Scientist: The binder covers a patch of helices and loop on a bacterial GIY-YIG nuclease family protein.
The target sequence is MTTLEKRFEQDMISIYTTAKKECGYNANRFLQMIGAKGGLATAKQLIGKPGGTDGFTTLWEHGRLDLSVEAYVLKPEYAELFTEDEKKMCRDRLLQFGYEIN
The starting binder, 91 residues long, is QSKLKKKVIKLFKKYAKALKNWAKQIKKFYDDDDEDKELVFEIKEAEKYIKELIKELKNENMSDEELRKILKEARKLFRKLRRKYFARLSR

The predicted pose of the binder on its target:
Amino acid sequence: MTTLEKRFEQDMISIYTTAKKECGYNANRFLQMIGAKGGLATAKQLIGKPGGTDGFTTLWEHGRLDLSVEAYVLKPEYAELFTEDEKKMCRDRLLQFGYEIN
Amino acid sequence: QSKLKKKVIKLFKKYAKALKNWAKQIKKFYDDDDEDKELVFEIKEAEKYIKELIKELKNENMSDEELRKILKEARKLFRKLRRKYFARLSR
Repeated sequence: MTTLEKRFEQDMISIYTTAKKECGYNANRFLQMIGAKGGLATAKQLIGKPGGTDGFTTLWEHGRLDLSVEAYVLKPEYAELFTEDEKKMCRDRLLQFGYEIN
Repeated sequence: QSKLKKKVIKLFKKYAKALKNWAKQIKKFYDDDDEDKELVFEIKEAEKYIKELIKELKNENMSDEELRKILKEARKLFRKLRRKYFARLSR
């Protein structure tokens, strides 16, 4: 696992912890998936689900799409980890819910 | 109580706004067949229902138990229509 992939995984764990602490949202399956296959593979699987996960909707309900996997996929430092199609999918999904990434 | 009610009203306003936007998106970009027209109708009826719930919440005293039941049903409806909407976008 590259240094960049390791950092991305640490961020996936961090958004789990923050969502639990600040939203009361306990994303147990998300954490279990990270443990089983790593943060990058987990993120790619979850963003590929049409319309996103129930977790994405839960974060939107709390006004915390900043904690979404989709928002992290679009961070410039992680651009090389994802295809243009994966990034477009995340961008479109976030825009459909009124979230702006600049 | 009053705090939960305010949170539920705020959330339902977010739901209604999202549903309105989704119906508008389908009509503008995808309204090609009967399935699309039926989805638009379903979304608009859900928006109407959510708006009626907001009025009811503002005008009636409700226990937290009643609020949680209403929230649970509205959330289920919203998440169902969200899945249908995004499945349509993926078609």
What does that surface offer?

Colleague: The target presents aromatic W60 and F97, acidic E61, polar T57, T58 and Q96, and a loop around G51. The binder meets them with its first and third helices. All structures and outcomes here are model predictions, untested by experiment.

Scientist: Tell me what the binder substitution F78M does to affinity.

Colleague: It is predicted to lower it sharply. F78, in the third helix, rests against the target's W60, and with methionine no reliable complex emerges. A flexible chain probably cannot replace that flat ring.

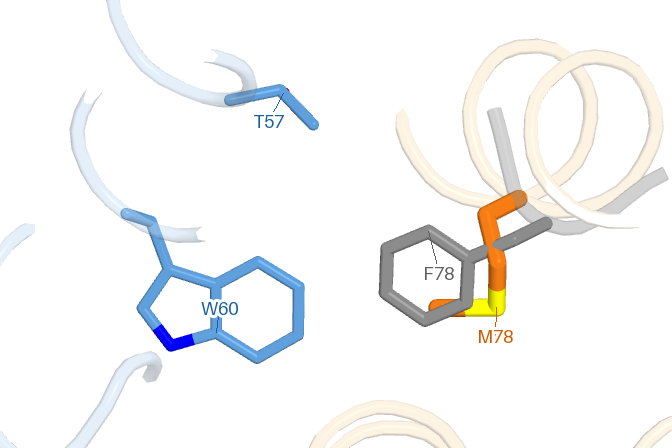
F78M near target T57 and W60, with the old side chain gray, the new one orange and target residues blue. These views use one predicted model apiece and draw its polar contacts as dashes; some don't hold up in repeat predictions, and the text doesn't count them.

Scientist: Is it true that Q25V binds more poorly than the running best?

Colleague: No, predicted binding is comparable. Q25, in the first helix, only grazes the target's Q96, and valine makes no lasting contact, so little seems at stake.

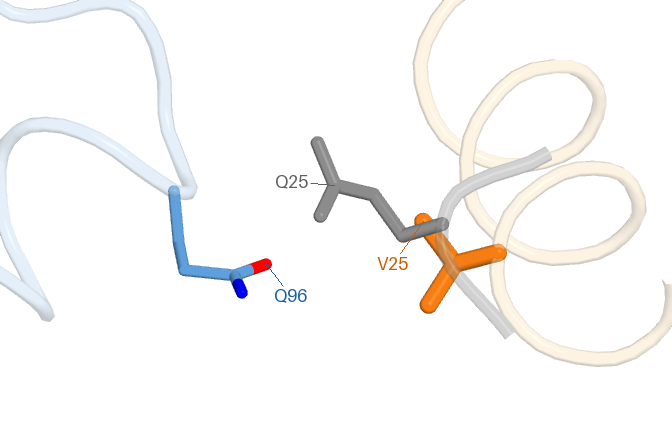
Q25V near target Q96.

Scientist: Is Y15N worth synthesizing for tighter binding?

Colleague: No, it is expected to bind far worse. Y15, in the first helix, lies against the target's W60 and E61 and hydrogen-bonds to E61. Asparagine leaves the binding mode uncertain, perhaps because it is too short and has no ring.

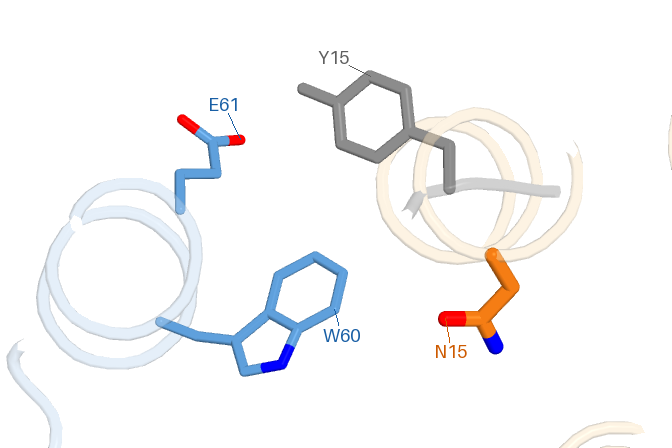
Y15N near target W60 and E61.

Scientist: Does the binder do better with R75Y and R82Y together?

Colleague: No, far worse in the prediction. Both sit in the third helix. R75 forms a salt bridge with the target's E61, while R82 hydrogen-bonds to T57 and the G51 backbone and touches F97. The variant has no convincing placement, and neither substitution can be blamed separately.

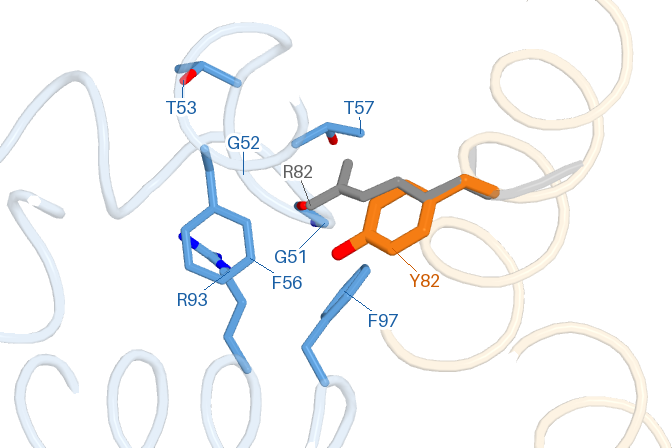
R82Y overlaid on the earlier design's pose, near target G51, T53, T57 and F97.

Scientist: What happens to binding with K14Y plus F86Y?

Colleague: It likely falls steeply. K14, in the first helix, leans on the target's W60, and F86, in the third, nestles against G51, Q96 and F97. No dependable complex remains. Either a bulky ring at 14 or an added hydroxyl at 86 could be responsible.

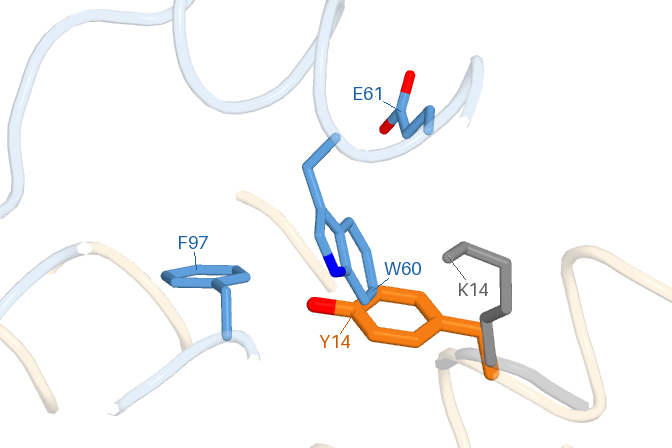
K14Y overlaid on the earlier design's pose, near target W60, E61 and F97.

Scientist: Tell me what Y15H with R83Q does to affinity.

Colleague: The pair leaves predicted affinity about unchanged. Histidine keeps the contact with W60 and the hydrogen bond to E61, suggesting that a ring with a hydrogen-bond donor suffices. Neither residue at 83, in the third helix, steadily engages the target. The binder's R82 adds a hydrogen bond to the T53 backbone.

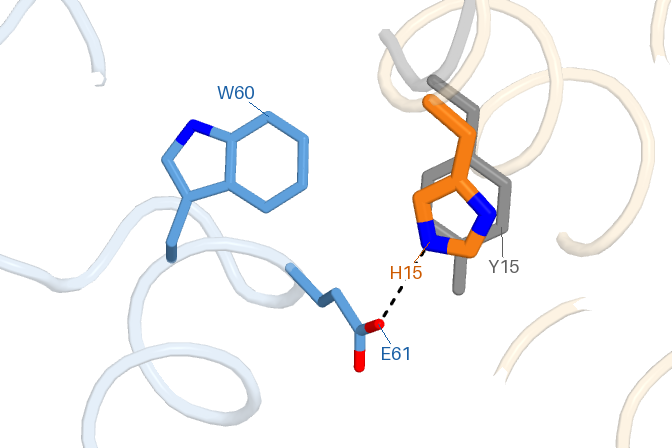
Y15H near target W60 and E61.

Scientist: Does A18F bind more poorly than the running best?

Colleague: No, computed binding is similar. A18, in the first helix, touches the target's W60, and phenylalanine also reaches F97. The binder's R75 gains packing against E61, but W22 and R82 lose F97, and R79 loses its packing against T57. Gains and losses apparently cancel.

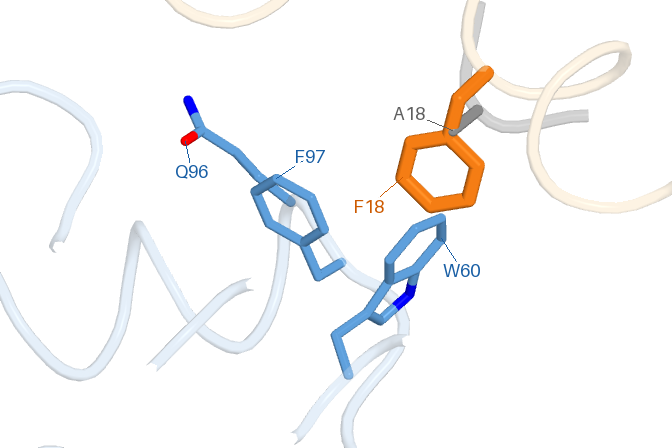
A18F near target W60, Q96 and F97.

Scientist: Is R83H worth making for tighter binding?

Colleague: Probably not, as predicted binding looks unchanged. Neither side chain holds a steady target contact. R82 again picks up the T53 backbone, without evident benefit.

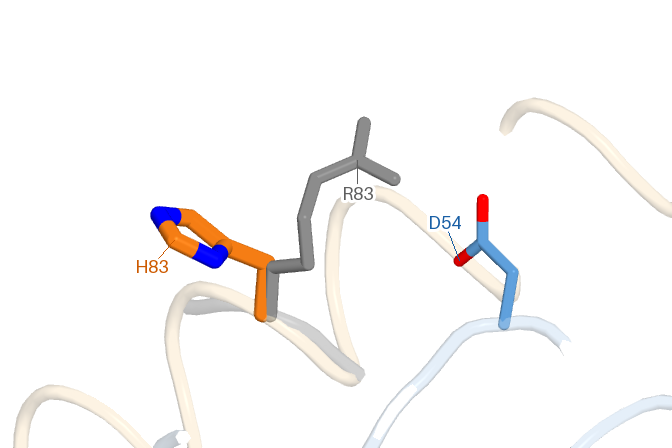
R83H near target D54.

Scientist: Does the binder bind better with Y15L and Y85F?

Colleague: No, it is modelled as far worse, with no trustworthy placement. Each substitution removes a hydrogen-bonding hydroxyl: Y15's to the target's E61, and that of Y85, in the third helix, to Q96. Either loss could matter, as could the missing ring at 15.

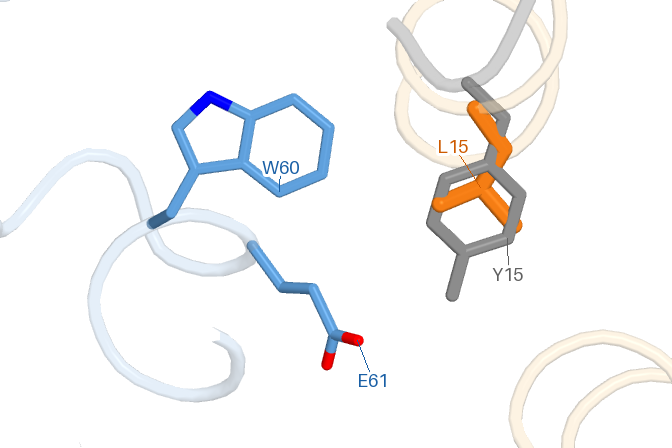
Y15L near target W60 and E61.

Scientist: What happens in the L89I variant?

Colleague: Binding likely stays put. Near the end of the third helix, leucine and isoleucine both just brush the target's Q96, so their shape seems to matter little.

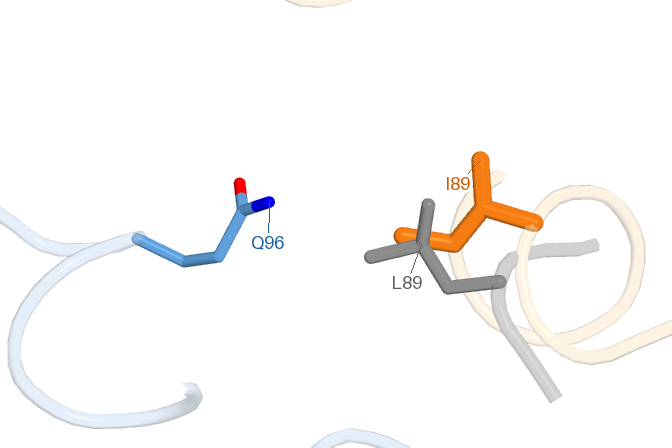
L89I near target Q96.

Scientist: Tell me what Y15K does to affinity.

Colleague: It lowers predicted affinity greatly, and the binder finds no settled position. Lysine could in principle pair with E61, but it has no flat face for W60. That fits the idea that position 15 needs both ring and donor.

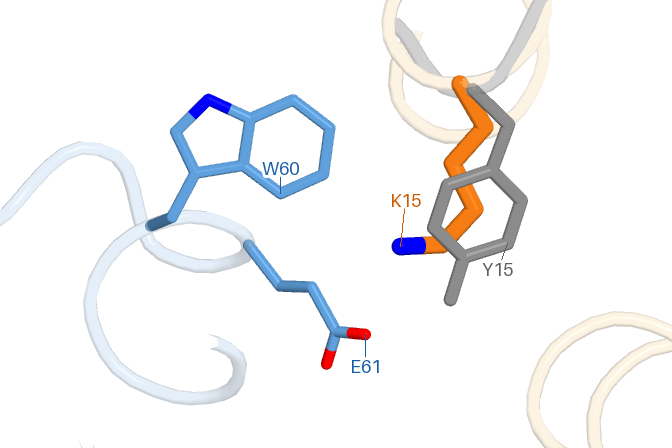
Y15K overlaid on the earlier design's pose, near target W60 and E61.

Scientist: Is it true that K14P binds more poorly than the running best?

Colleague: Yes, it is predicted to be weaker, and its placement is uncertain. Proline removes the long chain lying against W60 and, lacking a backbone NH, may distort the first helix.

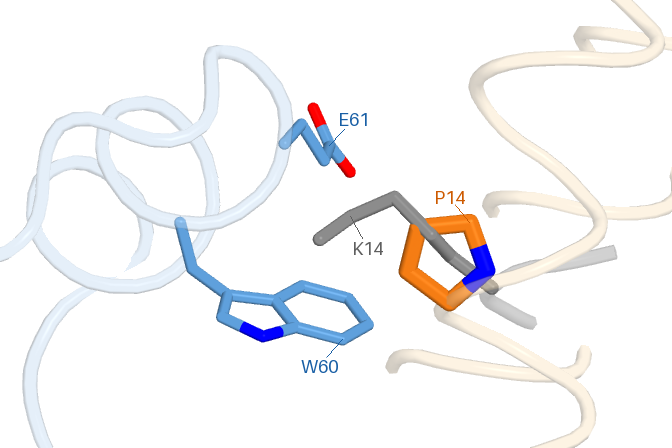
K14P near target W60 and E61.

Scientist: Is the variant with N21F and K55E worth synthesizing?

Colleague: Yes, it is expected to bind more tightly and becomes the running best, with both substitutions carried forward. N21, in the first helix, hardly reaches the target's Q96, whereas phenylalanine sits against it. Position 55, in the second helix, has no steady target contact before or after. The ring is a plausible cause, but no variant separates the two.

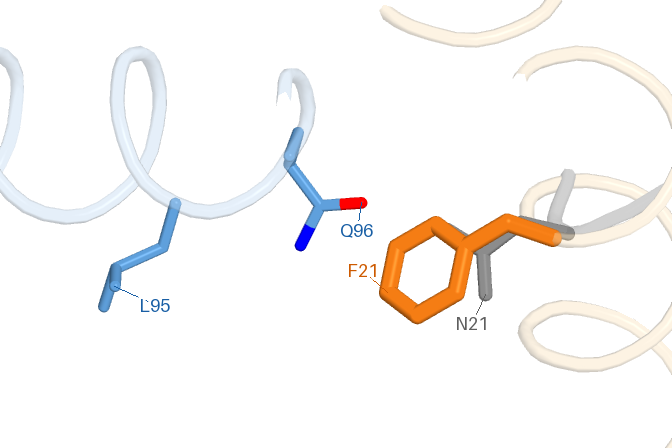
N21F near target L95 and Q96.

Scientist: Does F86W make that design bind better?

Colleague: No, much worse by prediction. Tryptophan keeps G51 and Q96 and reaches the target's P50, D92 and R93, but gives up F97. The binder's F21 also loses Q96, as does Y85's hydrogen bond. The larger ring seems to dislodge useful neighbouring contacts.

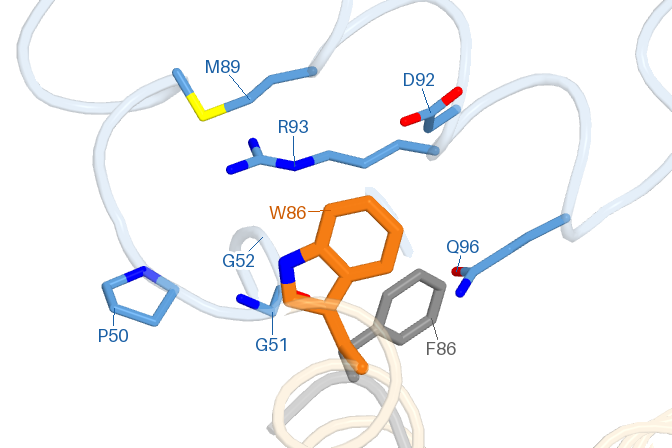
F86W near target P50, G51, D92, R93 and Q96.

Scientist: What happens with R82Y by itself?

Colleague: Predicted binding rises greatly, making this the running best. Arginine's salt bridge to the target's D54 and hydrogen bonds to G51 and T57 go. Tyrosine keeps the T53 backbone hydrogen bond and contacts with T57 and F97, and adds packing against G52, T53 and F56. The binder's R83 now pairs with D54, while R79 touches D54 and hydrogen-bonds to T57 instead of packing against it.

The ring probably fills this partly aromatic site better while nearby arginines take over polar duties. That casts suspicion on R75Y in the earlier pair, though the background has since changed.

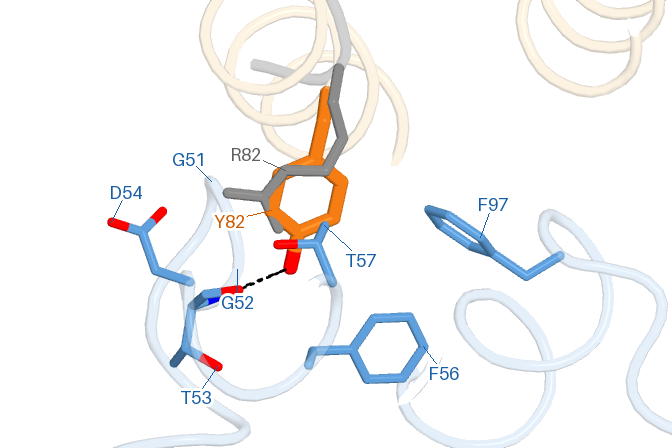
R82Y near target G52, T53, D54, F56, T57 and F97.

Scientist: Tell me what W22Y does to affinity.

Colleague: Computed affinity drops sharply, with no credible complex. W22, in the first helix, covers the target's F97 and hydrogen-bonds to the Q96 backbone. Tyrosine's smaller ring and differently placed donor probably cannot do both.

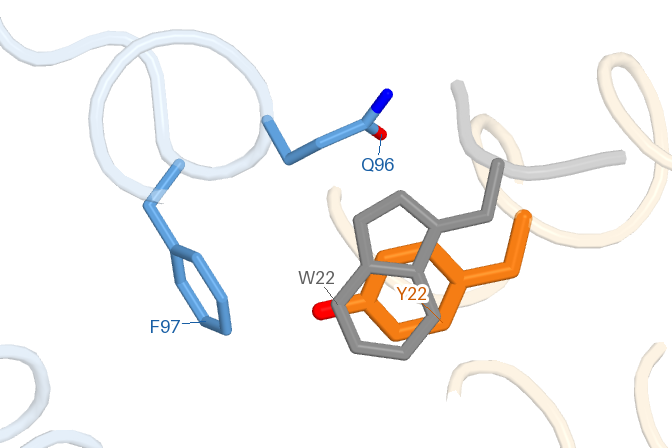
W22Y near target Q96 and F97.

Scientist: Does A18F bind more poorly than the present running best?

Colleague: Yes, far more poorly in the prediction. Phenylalanine extends from W60 to Q96 and F97, while the binder's Y15 loses its packing against E61. This substitution was neutral earlier. With F21 and Y82 present, another ring may cause crowding, though the contacts alone do not establish that.

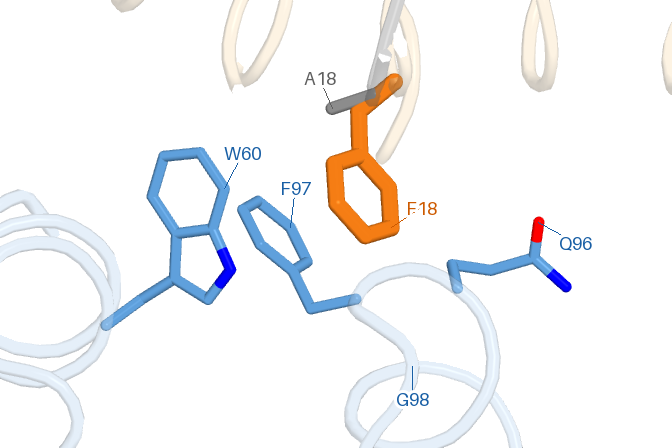
A18F near target W60, Q96, F97 and G98.

Scientist: Which design is best overall?

Colleague: The one carrying N21F, K55E and R82Y, predicted to bind far better than the start, with a confidently modelled interface.
Its sequence is QSKLKKKVIKLFKKYAKALKFWAKQIKKFYDDDDEDKELVFEIKEAEKYIKELIEELKNENMSDEELRKILKEARKLFRKLYRKYFARLSR

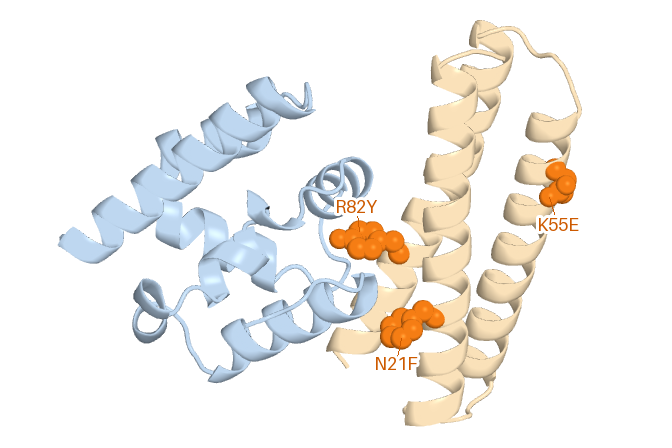
The final complex, with the target pale blue, the binder pale orange and side chains that differ from the start as orange spheres.

Scientist: What does this target want from a binder?

Colleague: The predictions favor aromatic side chains bordered by arginines. Around the target's W60 and E61, they favor phenylalanine at binder position 78, a hydrogen-bonding ring at 15, lysine at 14 and small alanine at 18. Around Q96 and F97, they favor W22 and F86, accompanied by Y85 and probably F21. Tyrosine at 82 suits the site between the target's loop, F56 and F97. The binder's R75 and R79 pair with E61, and R83 with D54.

They disfavor losing the ring at 15 or 78, proline at 14, shrinking W22, enlarging F86 to tryptophan, and a bulky residue at 18 once the neighbouring sites are filled.